Mutating a minibinder against a DUF7344 protein

The target is a DUF7344 domain-containing protein from Natronosalvus. The site addressed here spans several of its helices and the neighbouring loops.

Target sequence: MSRPTLEDEFDPETIDDLQSILSNGYTRGVVDYFHRCTDDVASLDDLADYIVDGQFDCAAESSRDAQIYLHHAGLPKLANVGLLEYDERSNHVRRRDHPVLEASRAFHESTECDENAGVA

Starting minibinder, 64 residues: MLRELFRMFAEPEPVSEKRFQRFLRRQRRRLKKMPGMSEASIRVILDALRDLYRHYMEKLAAAN

The predicted pose of the binder on its target:
Amino acid sequence: MSRPTLEDEFDPETIDDLQSILSNGYTRGVVDYFHRCTDDVASLDDLADYIVDGQFDCAAESSRDAQIYLHHAGLPKLANVGLLEYDERSNHVRRRDHPVLEASRAFHESTECDENAGVA
Amino acid sequence: MLRELFRMFAEPEPVSEKRFQRFLRRQRRRLKKMPGMSEASIRVILDALRDLYRHYMEKLAAAN
């Protein structure tokens, strides 16, 4: 029997989408939000404010700019890869169980957030 | 970066912690050279890579 790998869970398109998410400041900020916050639910407004206040290297100069991008592109992309659910009618977002979010959240809160700990 | 990592995961020989840490150091160096790439952004990216490796290791352990 072949050794199981992550490629059984992620096809090449999903891998490319995850790469795009990490390369984009807006969606990177959403990933960080759910890494650091204990709440499973957030509003579009909350995410946009977090991104604008953070240092995620996005072009947003206002919460409105971030909301527009997240609503039309960012959140749909994140939902498509299974990281979260986005209710476009209520503008509410619920995180999902996902390898990129669950383990990093625990690790991030205990070791990386408190110090500039070197990665080795 | 993710395509390279998943290619490593697909190899018959398991990816050792040492090899993964070398991969991370390479990615960190590349990211630090990118204009406008903040330390916070680099941290998010590297954390996601660590999470994928942890998930990979869990899958390997479950297969035994």
């Amino acid at each position: 029997m072949s050794r199981p790998t992550l490629e059984d869970e992620f096809d090449p398109e999903t891998i490319d989408d995850l790469q795009s998410i990490l390369s984009n400041g807006y969606t990177r900020g959403v990933v960080d939000y759910f890494h650091r916050c204990t709440d499973d639910v957030a509003s579009l407004d909350d995410l946009a404010d977090y991104i604008v206040d953070g240092q995620f290297d996005c072009a947003a100069e206002s919460s409105r700019d971030a909301q527009i991008y997240l609503h039309h592109a960012g959140l749909p992309k994140l939902a498509n890869v299974g990281l979260l659910e986005y209710d476009e009618r209520s503008n509410h977002v619920r995180r999902r169980d996902h390898p990129v979010l669950e383990a990093s959240r625990a690790f991030h809160e205990s070791t990386e957030c408190d110090e500039n700990a070197g990665v080795a | 970066m993710l395509r390279e990592l998943f290619r490593m995961f697909a190899e018959p020989e398991p990816v050792s912690e040492k090899r993964f840490q070398r991969f991370l150091r390479r990615q960190r160096r590349r990211l630090k050279k990118m204009p406008g790439m903040s330390e916070a952004s680099i941290r998010v990216i590297l954390d996601a890579l660590r999470d994928l490796y942890r998930h990979y290791m869990e899958k390997l352990a479950a297969a035994n």

The binder meets the target mainly through its first and third helices. Each round makes a mutation in the template, meaning the best design so far, and compares the two. All structures, and all verdicts on whether a mutation strengthens binding, weakens it or leaves it alone, come from computation rather than measurement.

Round 1 tests V44E, in the binder's third helix, where valine rests against target R28, V31 and D32. The predicted effect is negative, and the variant cannot be placed on the target with confidence. A longer, polar side chain probably fits poorly here, and target D32 may also repel its charge.

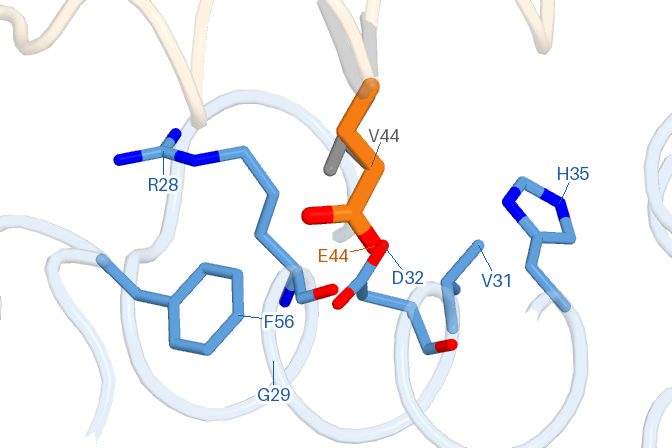
V44E laid onto the template's pose near target R28, V31 and D32, with the old side chain gray, the new one orange and target residues blue. These views use one predicted model apiece and draw its polar contacts as dashes; only those that persist from model to model count as bonds in the text.

Round 2 makes F9L in the first helix, replacing a phenylalanine that touches target L6. The predicted effect is neutral, so the template stays. Leucine reaches the same residue, suggesting that this contact does not need a ring.

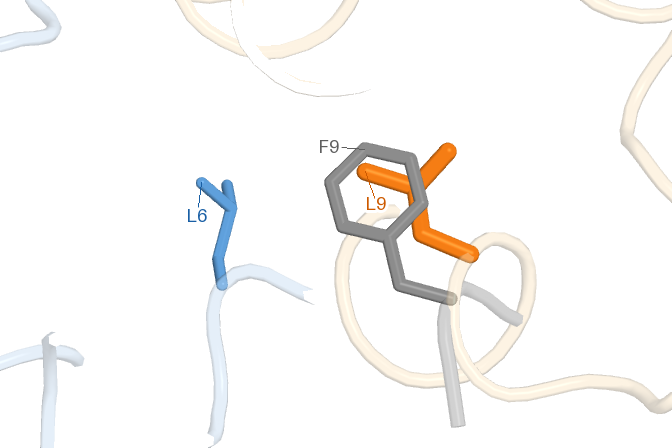
F9L beside target L6.

In round 3, K59E reverses the charge of a third-helix lysine that forms a salt bridge with target E9. The prediction is negative, with no reliable bound arrangement. The likely cause is that an attractive pair becomes two acids facing each other.

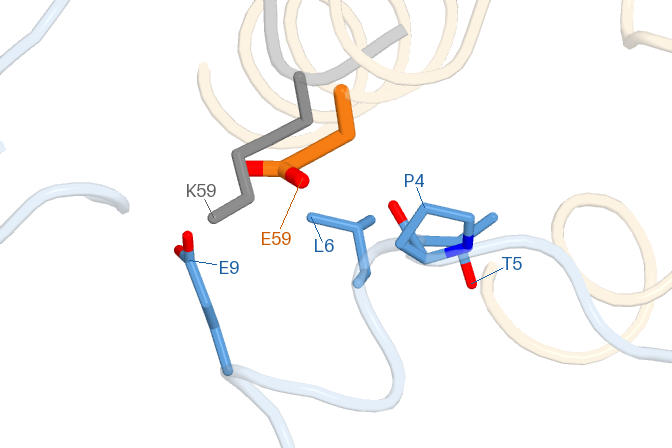
K59E with target P4, T5, L6 and E9.

Round 4 tries L2Q. This first-helix leucine lies against target L18 and Q19, and its backbone hydrogen-bonds to the latter. The mutation has a negative predicted effect and leaves the binder's placement uncertain. Glutamine is similar in size, but its polar amide presumably replaces leucine's hydrophobic packing poorly.

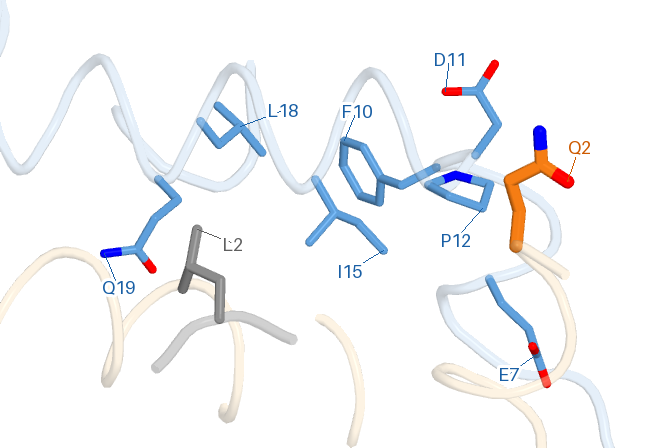
L2Q laid onto the template's pose near target I15, L18 and Q19.

Round 5 brings R50I, at a third-helix arginine with no persistent target contact. Predicted binding is essentially unchanged, and the mutation is set aside. Isoleucine finds no partner either. Binder P12 and D51 lose hydrogen bonds to target R3 and S104, and binder A63 leaves target P4, which suggests that these contacts contribute little.

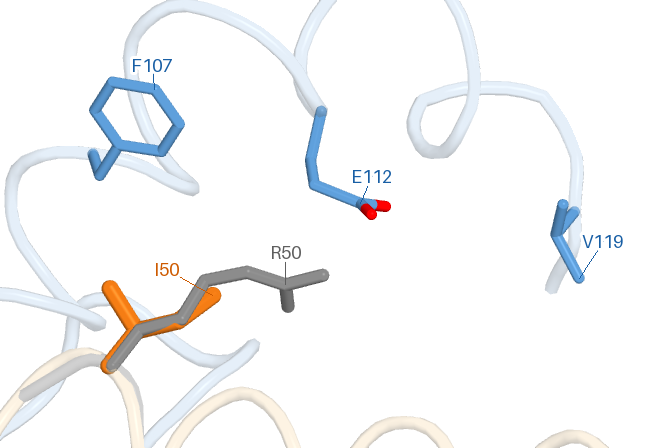
R50I with target F107, E112 and V119.

Round 6 moves one position along with D51F. The aspartate touches target V100 and S104 and hydrogen-bonds to the side chain and backbone of that serine. Here the predicted effect is negative. No dependable complex emerges, perhaps because a bulky ring with no hydrogen-bonding groups is ill suited to a spot held by a small polar residue.

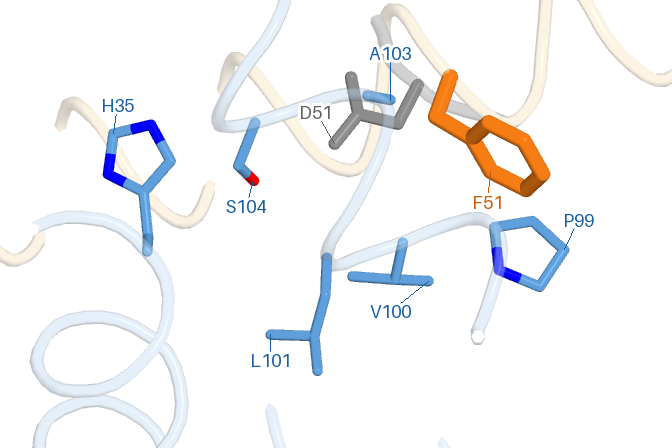
D51F among target H35, V100, A103 and S104.

Round 7 returns, with F9M, to the first-helix phenylalanine that meets target L6. The prediction comes out neutral, and phenylalanine is retained. Methionine preserves the contact, while binder S38 gains packing against target Q55. Several hydrophobic side chains appear to serve about equally at binder position 9.

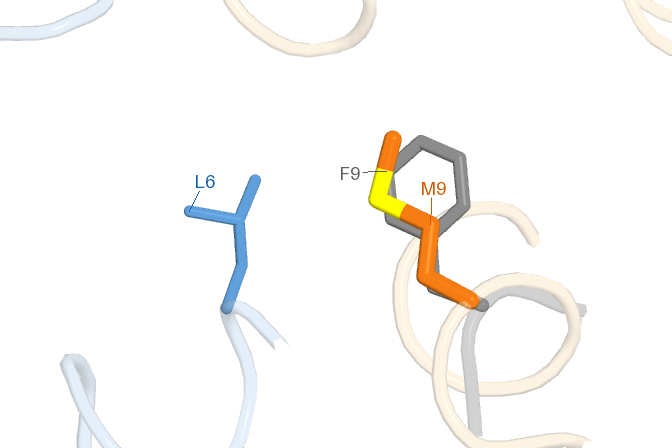
F9M beside target L6.

Round 8 tests A48V, in the middle of the third helix, where alanine touches target L22. The predicted effect is positive and large, and the variant becomes the template. Valine contacts both L22 and V100 of the target, so its extra methyl groups probably fill hydrophobic space that alanine leaves empty. Elsewhere, binder K59 gains contact with target L6, and binder D51 loses packing and a hydrogen bond with target S104.

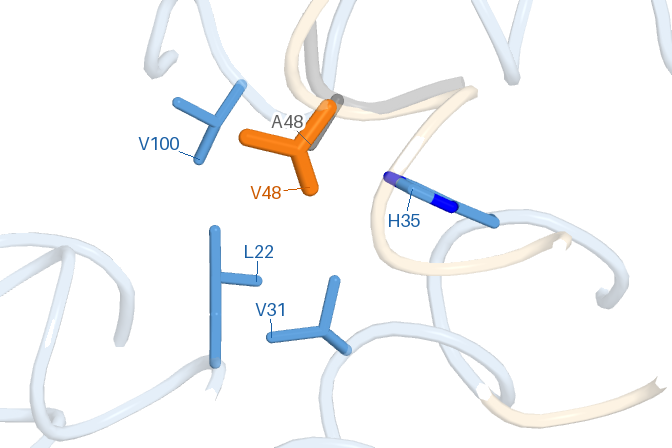
A48V among target L22, V31, H35 and V100.

Round 9 makes D51N. In the current template, this third-helix aspartate hydrogen-bonds to target H35 and touches target V100 and A103. The mutation has a positive predicted effect and is carried forward with A48V. Asparagine hydrogen-bonds to the target backbone at P99, V100 and E102, although binder L52 loses contact with target V100. Unlike a carboxylate, an amide can donate hydrogen bonds to backbone carbonyls, which may explain a gain with almost no change in size.

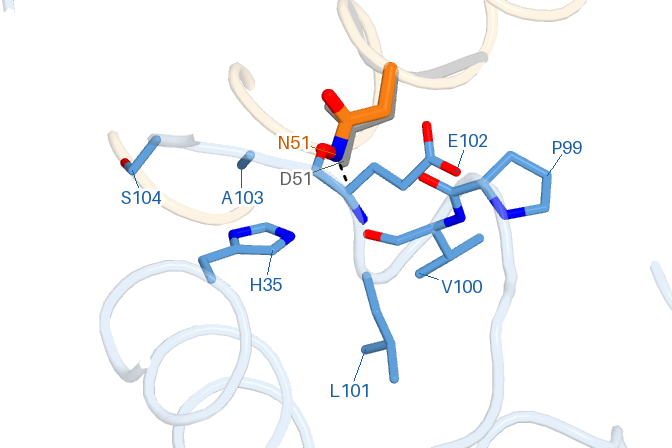
D51N with target H35, P99, V100 and E102.

In round 10, S41D alters a serine near the start of the third helix that touches target R28 and hydrogen-bonds to it and to the backbone of target F56. The predicted effect is positive, so S41D joins the template. Aspartate forms a salt bridge with target R28, hydrogen-bonds to the backbone of target D57, and lies against both of these and F56. The new charge pair is the likeliest source of the gain. Meanwhile binder M37 and H55 gain packing against target R28 and E9 respectively, and binder V44 loses contact with target F56.

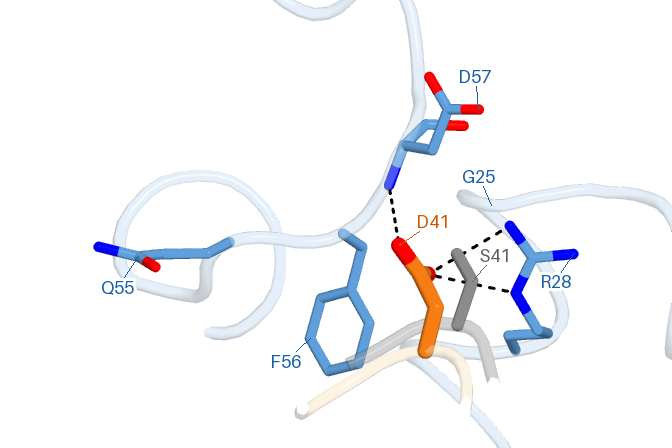
S41D with target R28, F56 and D57.

Round 11 tries M57L, at a third-helix methionine that makes no lasting contact with the target. The predicted effect is neutral, leaving the template as it is. Leucine also stays out of the interface, which probably explains the indifference.

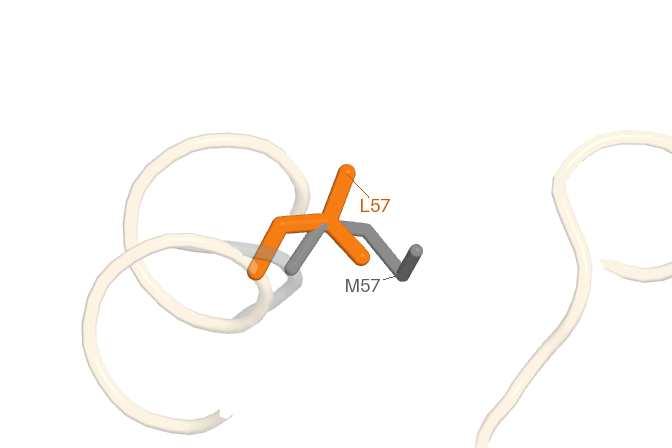
M57L, with no target residue close enough to be drawn.

Round 12 makes E58R at the neighbouring glutamate, which likewise lacks a regular target partner. Predicted binding holds level, and the mutation is not kept. The new arginine and binder R54 both form salt bridges with target E102, while binder H55 loses its packing against target E9. The changes may cancel, or the bridges may be too exposed to water to add much.

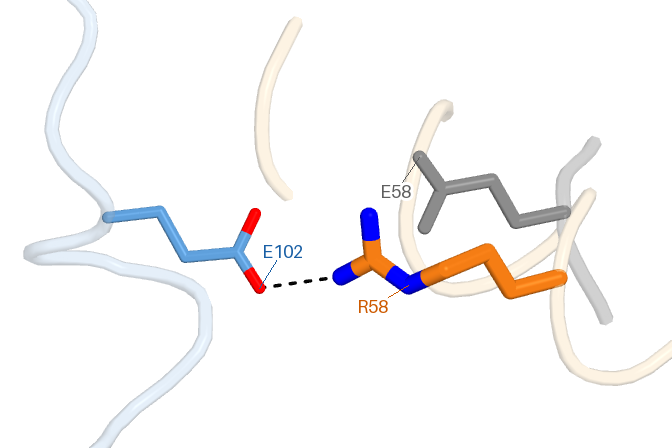
E58R beside target E102.

Round 13 tests V44H, at the third-helix valine seated against target R28, V31 and D32. The predicted effect is strongly negative, and no trustworthy binding geometry results. Taken with V44E, this suggests a snug site that suits a compact nonpolar side chain and resists larger polar ones, whether or not they are acidic.

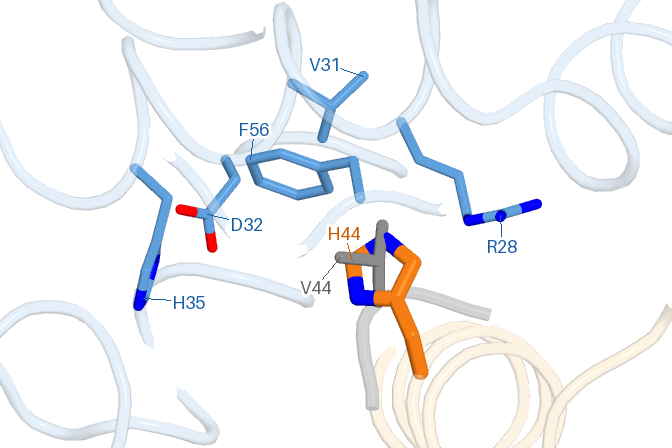
V44H among target R28, V31, D32, H35 and F56.

Round 14 brings A40V, at the start of the third helix, where alanine touches target F56. The prediction is neutral, and alanine stays. Valine meets the same ring and nothing more. The same substitution at binder position 48 reaches an additional hydrophobic partner, so extra bulk seems to pay only where it has a gap to fill.

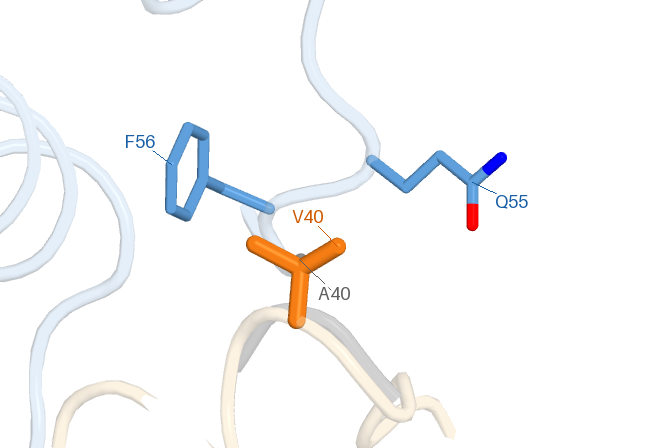
A40V beside target Q55 and F56.

In round 15, L2Y replaces the first-helix leucine, which now rests on target L18, Q19 and L22. Its predicted effect is negative. Tyrosine keeps those partners and adds target I15, while binder R3 gains target I15 and binder F6 gains target T14 and L18. However, binder F9, M37 and L52 lose their respective contacts with target L6, R28 and F10. The larger ring may shift the binder, improving local packing at the expense of the wider interface.

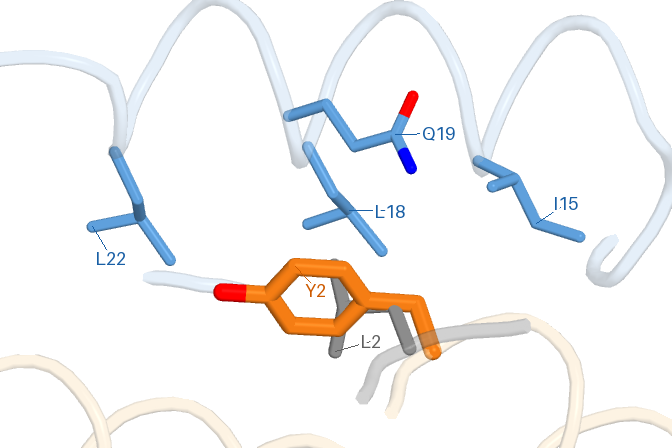
L2Y among target I15, L18, Q19 and L22.

Round 16 makes R28Y in the binder's own second helix, at an arginine with no consistent target contact. The predicted effect is neutral, and the template is unchanged. Tyrosine touches target A120, and binder R54 forms a salt bridge with target E102. Both contacts are probably too peripheral to matter much.

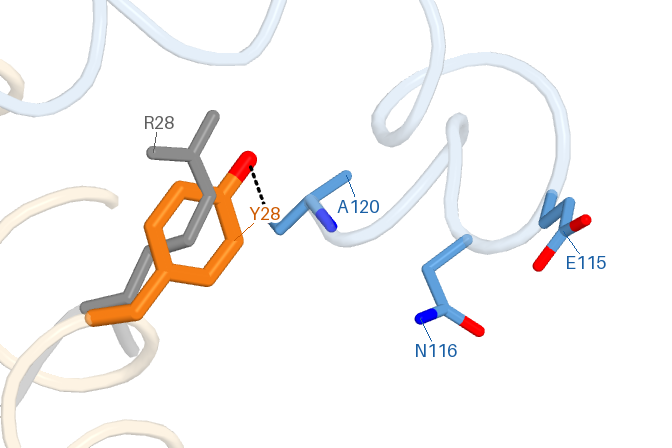
Binder mutation R28Y with target E115, N116 and A120.

The best design is therefore S41D/A48V/D51N. Relative to the start, the predicted effect is strongly positive, and the interface is modelled with confidence.

Final sequence: MLRELFRMFAEPEPVSEKRFQRFLRRQRRRLKKMPGMSEADIRVILDVLRNLYRHYMEKLAAAN

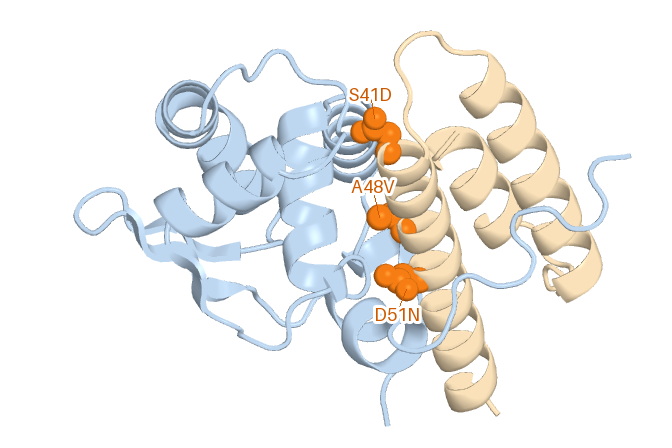
The whole final complex, with the target pale blue, the binder pale orange and the S41D/A48V/D51N side chains as orange spheres.

Against this target, the predictions favor compact hydrophobic side chains along the middle of the binder's third helix: V44 against target R28, V31 and D32, I45 against target L22 and R28, and V48 between target L22 and V100. Polar residues flank this core, with an acid preferred at binder position 41 to pair with target R28, and a small amide at 51 to hydrogen-bond to the target backbone at V100. On the first helix, leucine is the best residue tried at position 2, binder F6 covers target L6, F10 and I15, and position 9 accepts phenylalanine, leucine or methionine.

The predictions argue against larger polar residues at binder position 44, a bulky ring at 51, glutamine or tyrosine at 2, and an acid at 59 near target E9. They show no preference for the substitutions tried at binder positions 28, 40, 50, 57 and 58, and favor matching size and chemistry at the core over adding contacts around its edge.